# Mutating a minibinder against a DUF3224 family protein

The target is a DUF3224 family protein from Streptomycetaceae.

Target sequence: MDQASTAHTHQLTGTFSSADWQERALTPEGAEGPRLAQATVTNHFSGGVEAADTFCHYAIVYTHGQVGSFTGLESLTGTVDGRAGSFALEERGSFTEDGSVTCELTVVPGSGTGELAGLTGAGGFVYRAGTKDVPYTFGYTLPEGD

Starting binder sequence: DSEEFEVRVPADASLFDVMEIARELAREKRYNYFLIPGWDKNAKAKGRDPDGKYAYVTVRLFR

Folding the sequences together gives this model.
């Protein structure tokens, strides 16, 4: 599909933690069927990505009980592999009754600034109940400088 | 207006467990929003029972 996509791809790992989860129900109280909500949360990334006090917003659907899916956008300022700048992530995932969460992360094209201009990348995380720091993976590519 | 509540959870409760409790509390009290302030890797449940089985977590509700 894309023949040039991996020339500078690097793989990073790390952890993140979350604070100040705030959630708003959007569907009426007592309604049957799926429930919609939106949330904001502040994250702190460590490791290959270093970013404090990120801004993350999720759109959530609870299909039954504690099961559902979400999409989100996150704005990060800090470093990627030691390079300074900002960028945004598009996030997609699902969660299950035991509190486990699986999420895919993709750099929003064109969102990189500073040393991260032209950043592309993708990664993910799996949160498991009882974990305080969530491990993530992140693969990225930067344009080759001339 | 907003109100704060302390909720008792198992000492090893996940953020997801606390979110479910907070969501149910918001519905019971007829608030549209809930916030779990300061929940991060350094945020700990405030206060503990003597046996260490439970912890107390602050939940803030908003209209």
């Amino acid at each position: 599909m894309d023949q040039a996509s991996t020339a500078h791809t690097h793989q990073l790992t790390g952890t993140f933690s979350s604070a100040d989860w705030q959630e708003r129900a959007l569907t009426p109280e007592g309604a049957e069927g799926p429930r919609l909500a939106q949330a904001t949360v502040t994250n702190h990334f460590s490791g290959g990505v270093e970013a404090a006090d990120t801004f993350c917003h999720y759109a959530i659907v609870y299909t039954h009980g504690q099961v559902g899916s979400f999409t989100g956008l996150e704005s990060l300022t800090g470093t990627v592999d030691g390079r300074a700048g900002s960028f945004a992530l598009e996030e997609r995932g699902s969660f299950t009754e035991d509190g486990s969460v699986t999420c895919e992360l993709t750099v929003v094209p064109g969102s990189g600034t500073g040393e991260l201009a032209g950043l592309t990348g993708a990664g993910g995380f799996v949160y498991r109940a009882g974990t305080k720091d969530v491990p993530y993976t992140f693969g990225y590519t930067l344009p080759e400088g001339d | 207006d907003s109100e704060e509540f302390e909720v008792r959870v198992p000492a090893d409760a996940s953020l997801f467990d606390v979110m479910e409790i907070a969501r149910e509390l918001a519905r019971e009290k007829r608030y549209n929003y809930f916030l779990i302030p300061g929940w991060d890797k350094n945020a700990k449940a405030k206060g503990r029972d003597p046996d260490g089985k439970y912890a107390y977590v602050t939940v803030r509700l908003f209209r």

All structures and changes in binding here are computer predictions, not lab measurements.

## Design 1: Leu35 to Pro

Mutating Leu35 to Pro in the starting binder's second strand is computed to be strongly unfavorable. Leucine rests on target Asp20 and Gln22, while its neighbors form backbone hydrogen bonds with that target strand. The variant has no reliable docked position, probably because proline distorts the backbone needed for this pairing.

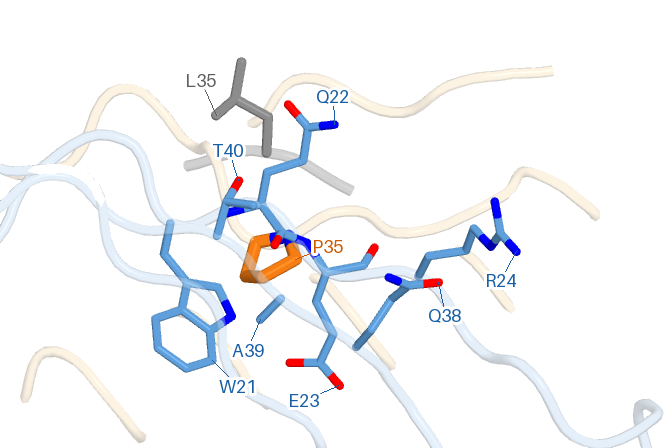
Leu35 to Pro, overlaid on the earlier pose near target Trp21, Gln22 and Glu23, with the old side chain gray, the new one orange and target residues blue. The close-ups each come from a single predicted structure, whose polar contacts are dashed; the description keeps to bonds found in a majority of the models.

## Design 2: Arg23 to Lys

With Arg23 to Lys in its first helix, the binder is predicted to bind more weakly. Arginine forms a salt bridge with target Glu23 and both packs against and hydrogen-bonds to target Tyr62. The lysine variant cannot be placed with confidence. Charge alone is apparently not enough, and arginine's broad, flat tip may matter.

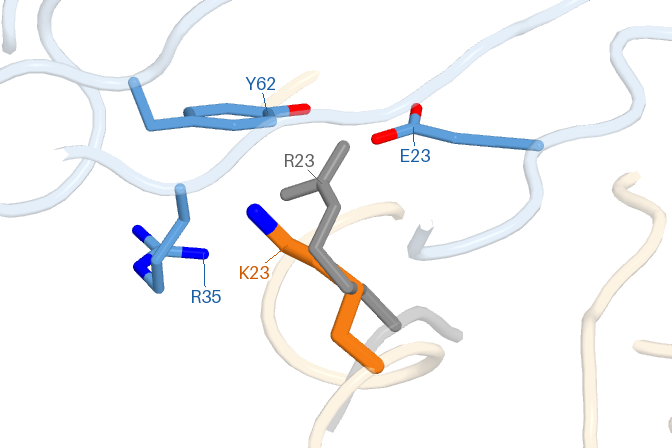
Arg23 to Lys, with target Glu23, Arg35 and Tyr62.

## Design 3: Glu20 to Leu

Glu20 to Leu, on the same helix, is computed to be unfavorable. Both side chains lie against target Gln66, and binder Ser14 even gains contact with target Tyr127, so the contacts don't explain the loss. This spot may prefer a polar side chain.

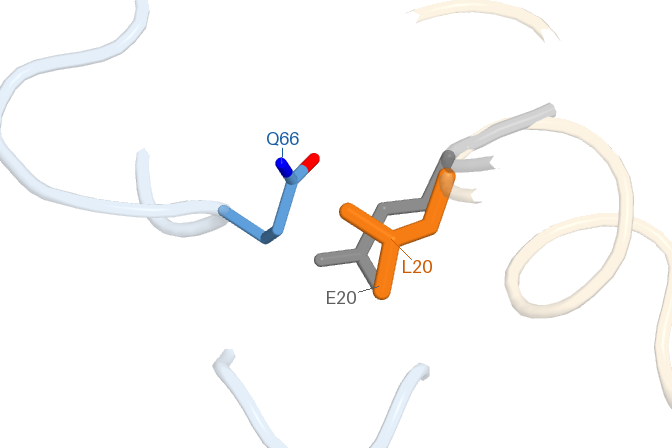
Glu20 to Leu, beside target Gln66.

## Design 4: Arg23 to Glu and Ile36 to Tyr

Combining Arg23 to Glu with Ile36 to Tyr gives much weaker predicted binding and no dependable complex. Glutamate could repel target Glu23, arginine's former partner. Tyrosine could crowd the strand where Ile36 makes backbone bonds with target Asp20 and Trp21. Either or both may be responsible.

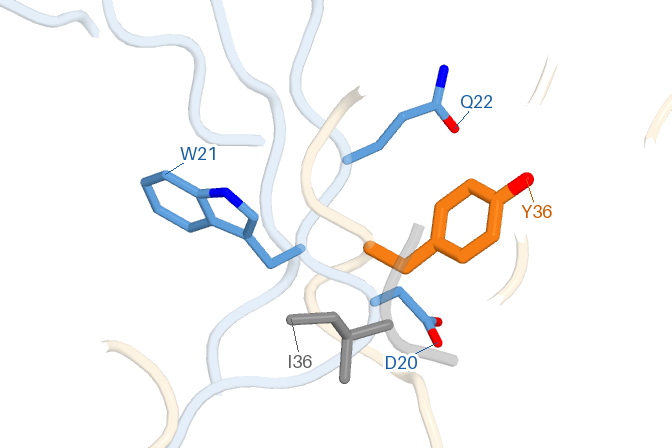
Ile36 to Tyr, overlaid on the earlier pose, with target Asp20, Trp21 and Gln22.

## Design 5: Phe16 to Tyr and Arg23 to Lys

Phe16 to Tyr plus Arg23 to Lys is computed to be strongly unfavorable, leaving the binding mode uncertain. Binder Phe16 normally reaches from the helix to target Phe95 and Gly99. Since Lys23 alone costs less, the added hydroxyl probably does further harm in these nonpolar surroundings.

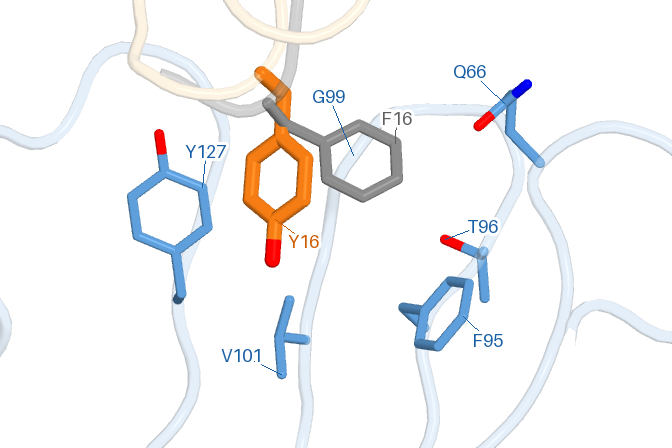
Phe16 to Tyr, among target Phe95, Gly99, Val101 and Tyr127.

## Design 6: Ser14 to Gly and Leu15 to Gln

With Ser14 to Gly and Leu15 to Gln, where a loop enters the helix, the binder is predicted to bind more tightly than the starting design. This becomes the current lead.

Leu15 only grazes the target, whereas Gln15 packs against target Ser18 and hydrogen-bonds to its side chain and backbone. Gly14, like serine, makes little contact, but may let the loop settle differently: binder Ala11 and Ala13 gain backbone hydrogen bonds to target Lys132, and binder Phe16 reaches target Phe125. Binder Arg27 loses contact with target Glu29, and binder Tyr33 loses its hydrogen bond to target Arg24. Neither mutation can be credited alone.

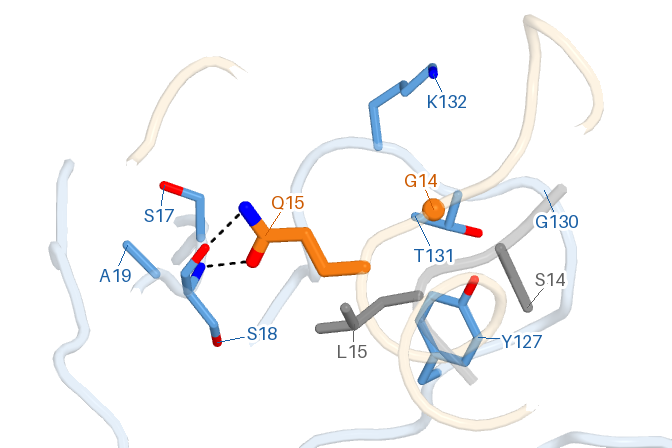
Ser14 to Gly and Leu15 to Gln, with target Ser18, Tyr127, Thr131 and Lys132.

## Design 7: Glu20 to Arg

Glu20 to Arg is computed to be favorable and joins the current lead. Arginine keeps the packing and backbone hydrogen bond with target Gln66 and also reaches target Gly99. Given the leucine result, a long side chain with a polar tip seems to suit this position.

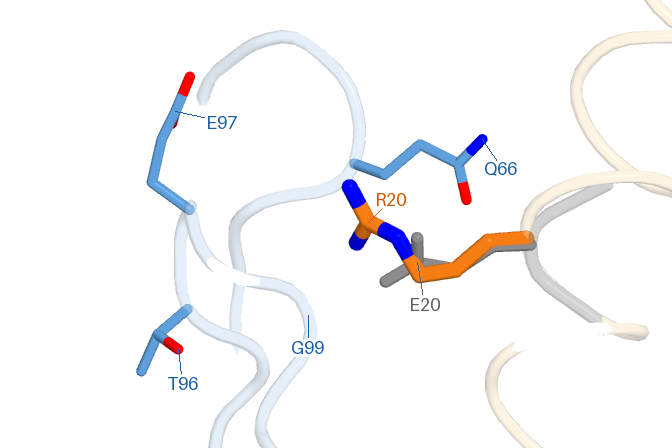
Glu20 to Arg, with target Gln66, Thr96, Glu97 and Gly99.

## Design 8: Ile36 to Leu

Ile36 to Leu leaves predicted binding about the same and is not kept. The backbone bonds to target Asp20 and Trp21 persist, and leucine adds packing against Trp21. Binder Gln15 also gains hydrogen bonds to the target backbone, so extra contacts need not mean a better design.

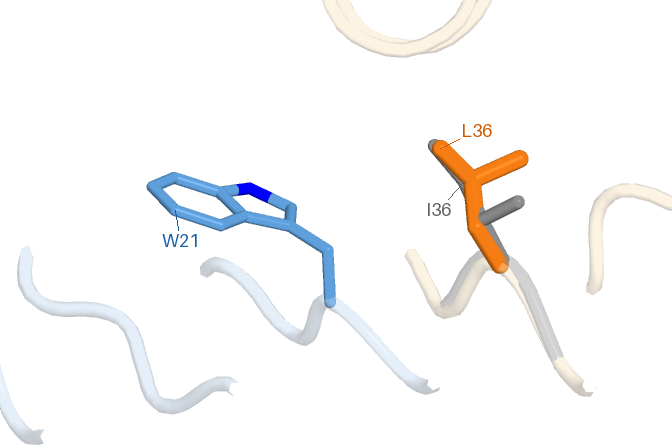
Ile36 to Leu, beside target Trp21.

## Design 9: Gly14 to Ser and Arg20 to Asp

The design carrying Gly14 to Ser and Arg20 to Asp is predicted to bind far more weakly. Ser14 gains a hydrogen bond to target Tyr127, but the loop's two bonds to target Lys132 disappear, as does binder Phe16's contact with target Phe125. The short Asp20 still touches target Gln66 but loses the backbone hydrogen bond. Both mutations plausibly contribute.

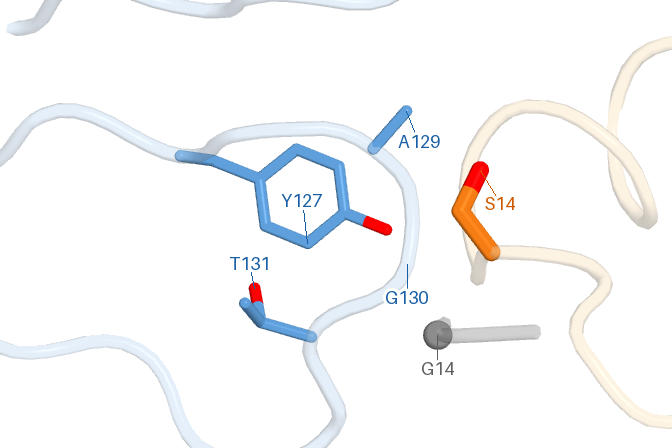
Gly14 to Ser, with target Tyr127, Ala129, Gly130 and Thr131.

## Design 10: Met19 to Tyr and Tyr33 to Arg

Together, Met19 to Tyr and Tyr33 to Arg are computed to be favorable, and both enter the current lead. On the helix, Tyr19 takes over methionine's packing against target Trp21, perhaps offering it a broader surface. Binder Phe16 also picks up contact with target Phe95.

On the strand, Arg33 keeps the hydrogen bond to target Gln22 and the packing with Gln22 and Arg24, but no longer touches target Glu23. It also brings a positive charge near target Arg24, so its contacts offer no obvious reason for the gain. Neither mutation is tested alone.

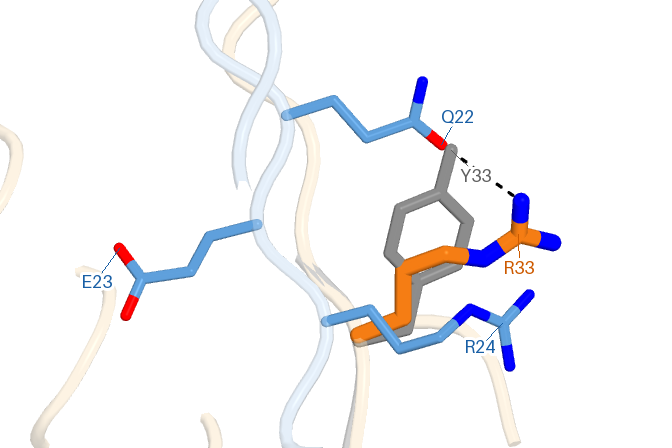
Tyr33 to Arg, with target Gln22, Glu23 and Arg24.

## Design 11: Asp17 to Glu and Leu35 to Glu

Predicted binding weakens with Asp17 to Glu and Leu35 to Glu. On the helix, Asp17 hydrogen-bonds to target Tyr127 and the Gly130 backbone, which Glu17 only brushes here. Glu35 loses leucine's packing against target Asp20, possibly through charge repulsion, and neighboring binder Ile36 loses its backbone bond to that residue.

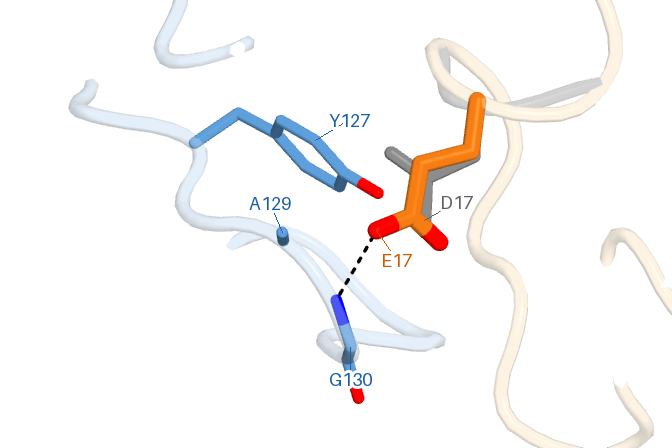
Asp17 to Glu, with target Tyr127, Ala129 and Gly130.

## Design 12: Trp39 to Tyr

Trp39 to Tyr, in the loop after the binder's pairing strand, is computed to be roughly neutral, so the current lead stands. Tryptophan covers target Ser18, Ala19 and His44, while the smaller tyrosine only skims the first two. That packing apparently contributes little.

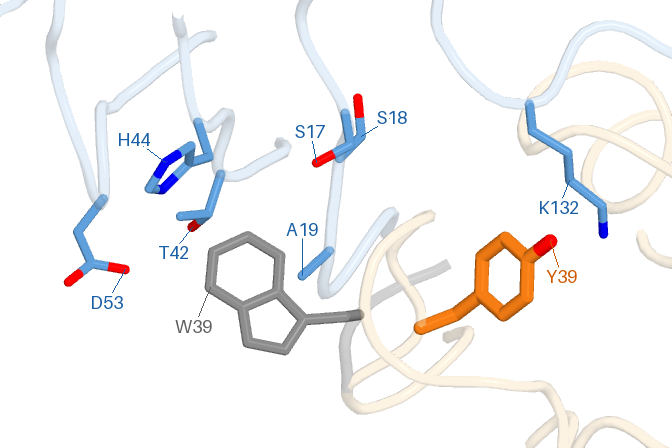
Trp39 to Tyr, near target Ser18, Ala19 and His44.

## Design 13: Gln15 to Val and Asn32 to Pro

Gln15 to Val with Asn32 to Pro makes little difference to predicted binding, and neither is kept. Valine gives up the hydrogen bond to target Ser18, suggesting it is dispensable here. Pro32 retains the backbone bond with target Ala25. Proline can still accept such a bond through its carbonyl, and it may fit better at the edge of the paired stretch than in the middle.

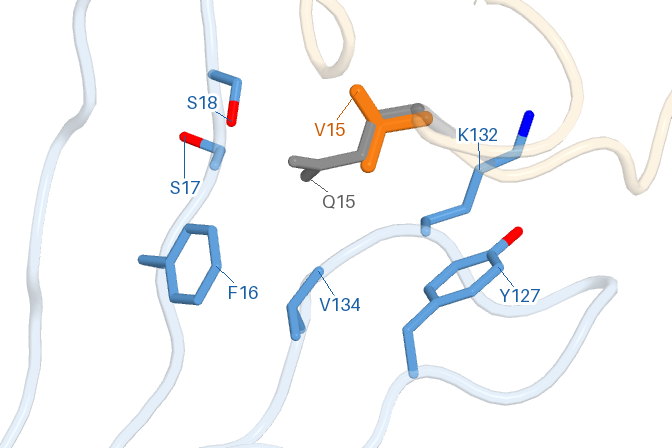
Gln15 to Val, with target Ser18, Tyr127 and Val134.

## Design 14: Arg33 to Ile and Asn42 to Arg

With Arg33 to Ile and Asn42 to Arg, the binder is predicted to bind about as tightly as the current lead, which stays. Isoleucine still lies against target Gln22 and Arg24, shedding both a hydrogen bond and a like-charge pairing. Binder loop position 42, previously without a lasting contact, now puts a positive charge near target Lys132. These effects may be small or may cancel.

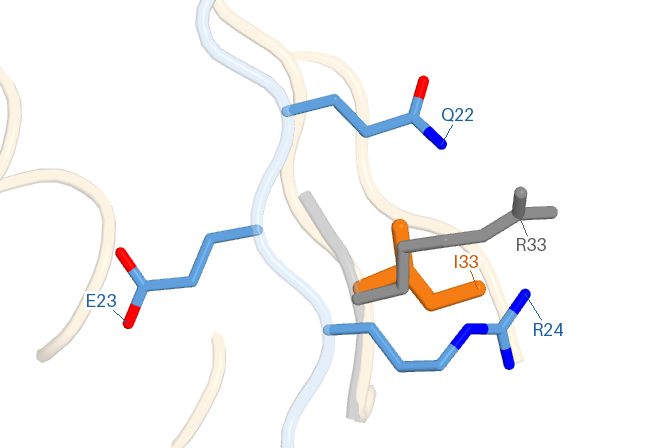
Arg33 to Ile, with target Gln22, Glu23 and Arg24.

## Design 15: Asp17 to Glu and Arg33 to Ile

Pairing Asp17 to Glu with Arg33 to Ile is computed to be about neutral and is not carried forward. This time Glu17 preserves the hydrogen bonds to target Tyr127 and Gly130, while Ile33 again rests on target Gln22 and Arg24. This points to Glu35 as the likelier problem in design 11, without proving it.

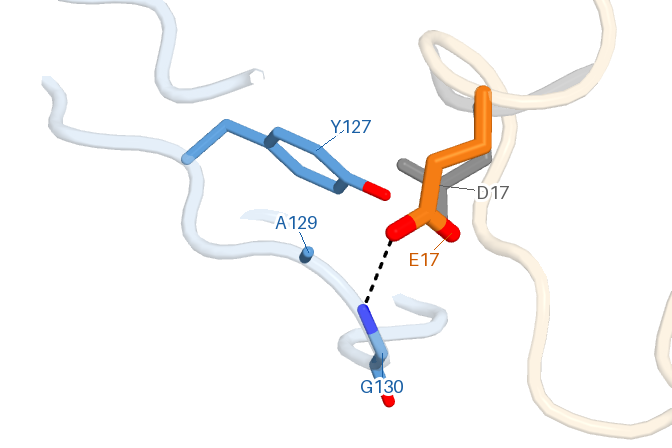
Asp17 to Glu, beside target Tyr127, Ala129 and Gly130.

## Design 16: Asn42 to Arg

On its own, Asn42 to Arg leaves predicted binding essentially unchanged and is dropped. Neither side chain holds a consistent contact with the target, as expected for a position outside the working interface.

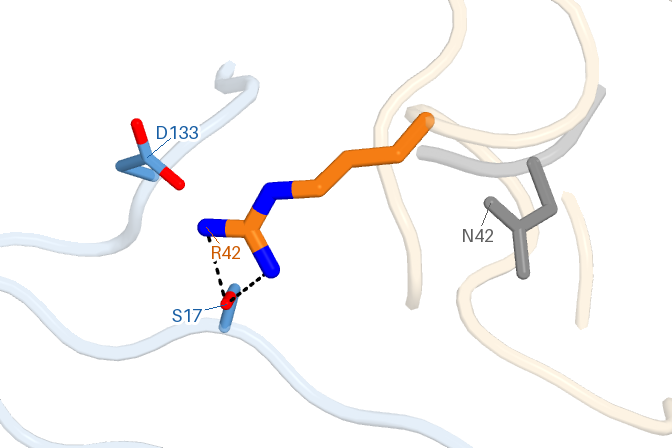
Asn42 to Arg, with target Ser17 and Asp133.

## Design 17: Tyr19 to Arg and Leu35 to Met

Tyr19 to Arg plus Leu35 to Met is computed to be on a par with the current lead and does not replace it. Arg19 still lies against target Trp21 and adds a hydrogen bond to target Ser18, though binder Phe16 loses target Phe95. Met35 reproduces leucine's contacts with target Asp20 and Gln22, consistent with a preference for an uncharged, flexible side chain there.

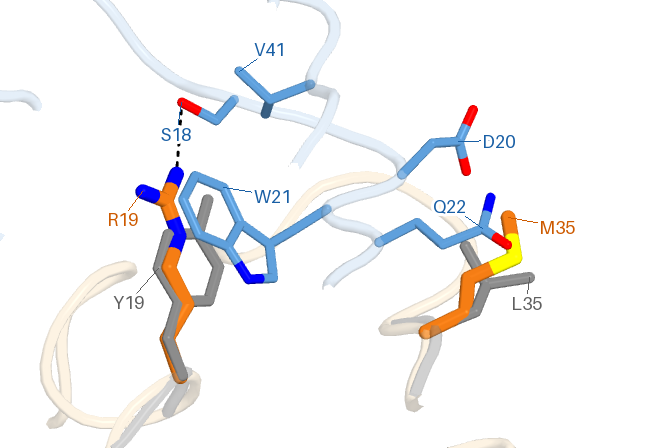
Tyr19 to Arg and Leu35 to Met, with target Ser18, Asp20, Trp21 and Gln22.

## Design 18: Arg23 to Tyr and Lys41 to Tyr

Predicted binding holds roughly steady with Arg23 to Tyr and Lys41 to Tyr, and neither is adopted. Two salt bridges go, from binder Arg23 to target Glu23 and from binder loop residue Lys41 to target Asp133. Tyr41 makes little contact, but Tyr23 keeps the packing against target Tyr62 and Gln66. Binder Arg20 gains hydrogen bonds to the backbone of target Gln66, Thr96 and Glu97. These may compensate, and a flat ring may partly stand in for arginine's flat tip.

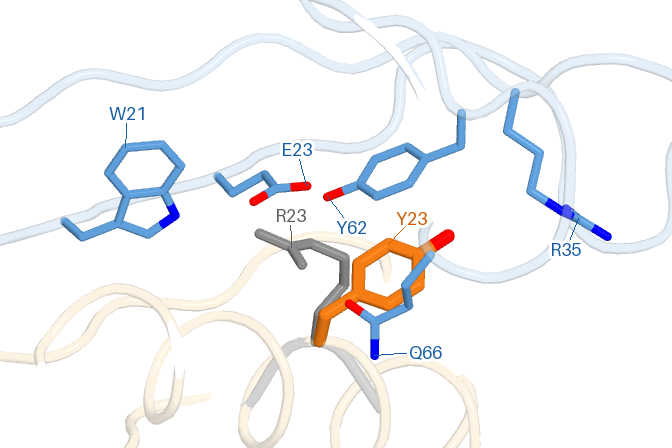
Arg23 to Tyr, with target Glu23, Tyr62 and Gln66.

## The final design and what this target wants

The best binder overall is design 10, predicted to bind far more tightly than the start. It carries Ser14 to Gly, Leu15 to Gln, Met19 to Tyr, Glu20 to Arg and Tyr33 to Arg, and its modelled interface is confident.

Final binder sequence: DSEEFEVRVPADAGQFDVYRIARELAREKRYNRFLIPGWDKNAKAKGRDPDGKYAYVTVRLFR

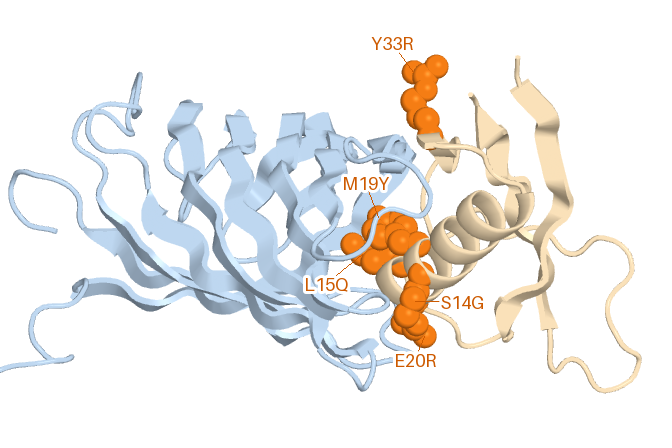
The whole final complex, with the target pale blue, the binder pale orange and side chains that differ from the start as orange spheres.

The predictions favor a binder that pairs its backbone with the target strand from Ser18 to Ala25, using binder positions 32, 34, 36, 38 and 40. Within that stretch, binder Phe34 covers target Trp21 and Glu23, position 35 suits Leu or Met, and position 36 suits Ile or Leu. Positions 33, 39 and 42 tolerate the alternatives tried.

On the binder's helix, they favor Phe16 against target Phe95, Val101, Phe125 and Tyr127, an acidic residue at 17 to hydrogen-bond with target Tyr127, and a large side chain at 19 over target Trp21. Position 20 does best with Arg beside target Gln66, and position 23 appears to want a flat group, Arg or possibly Tyr, against target Tyr62. Gly14 with Gln15 is favored at the helix entrance, though the glutamine looks replaceable.

The predictions argue against binder Pro35, Leu20 and Lys23, each unfavorable alone. Tyr16, Asp20, Glu23, Glu35, Tyr36 and a return to Ser14 are also suspect in the binder, although the evidence against them comes only from paired mutations.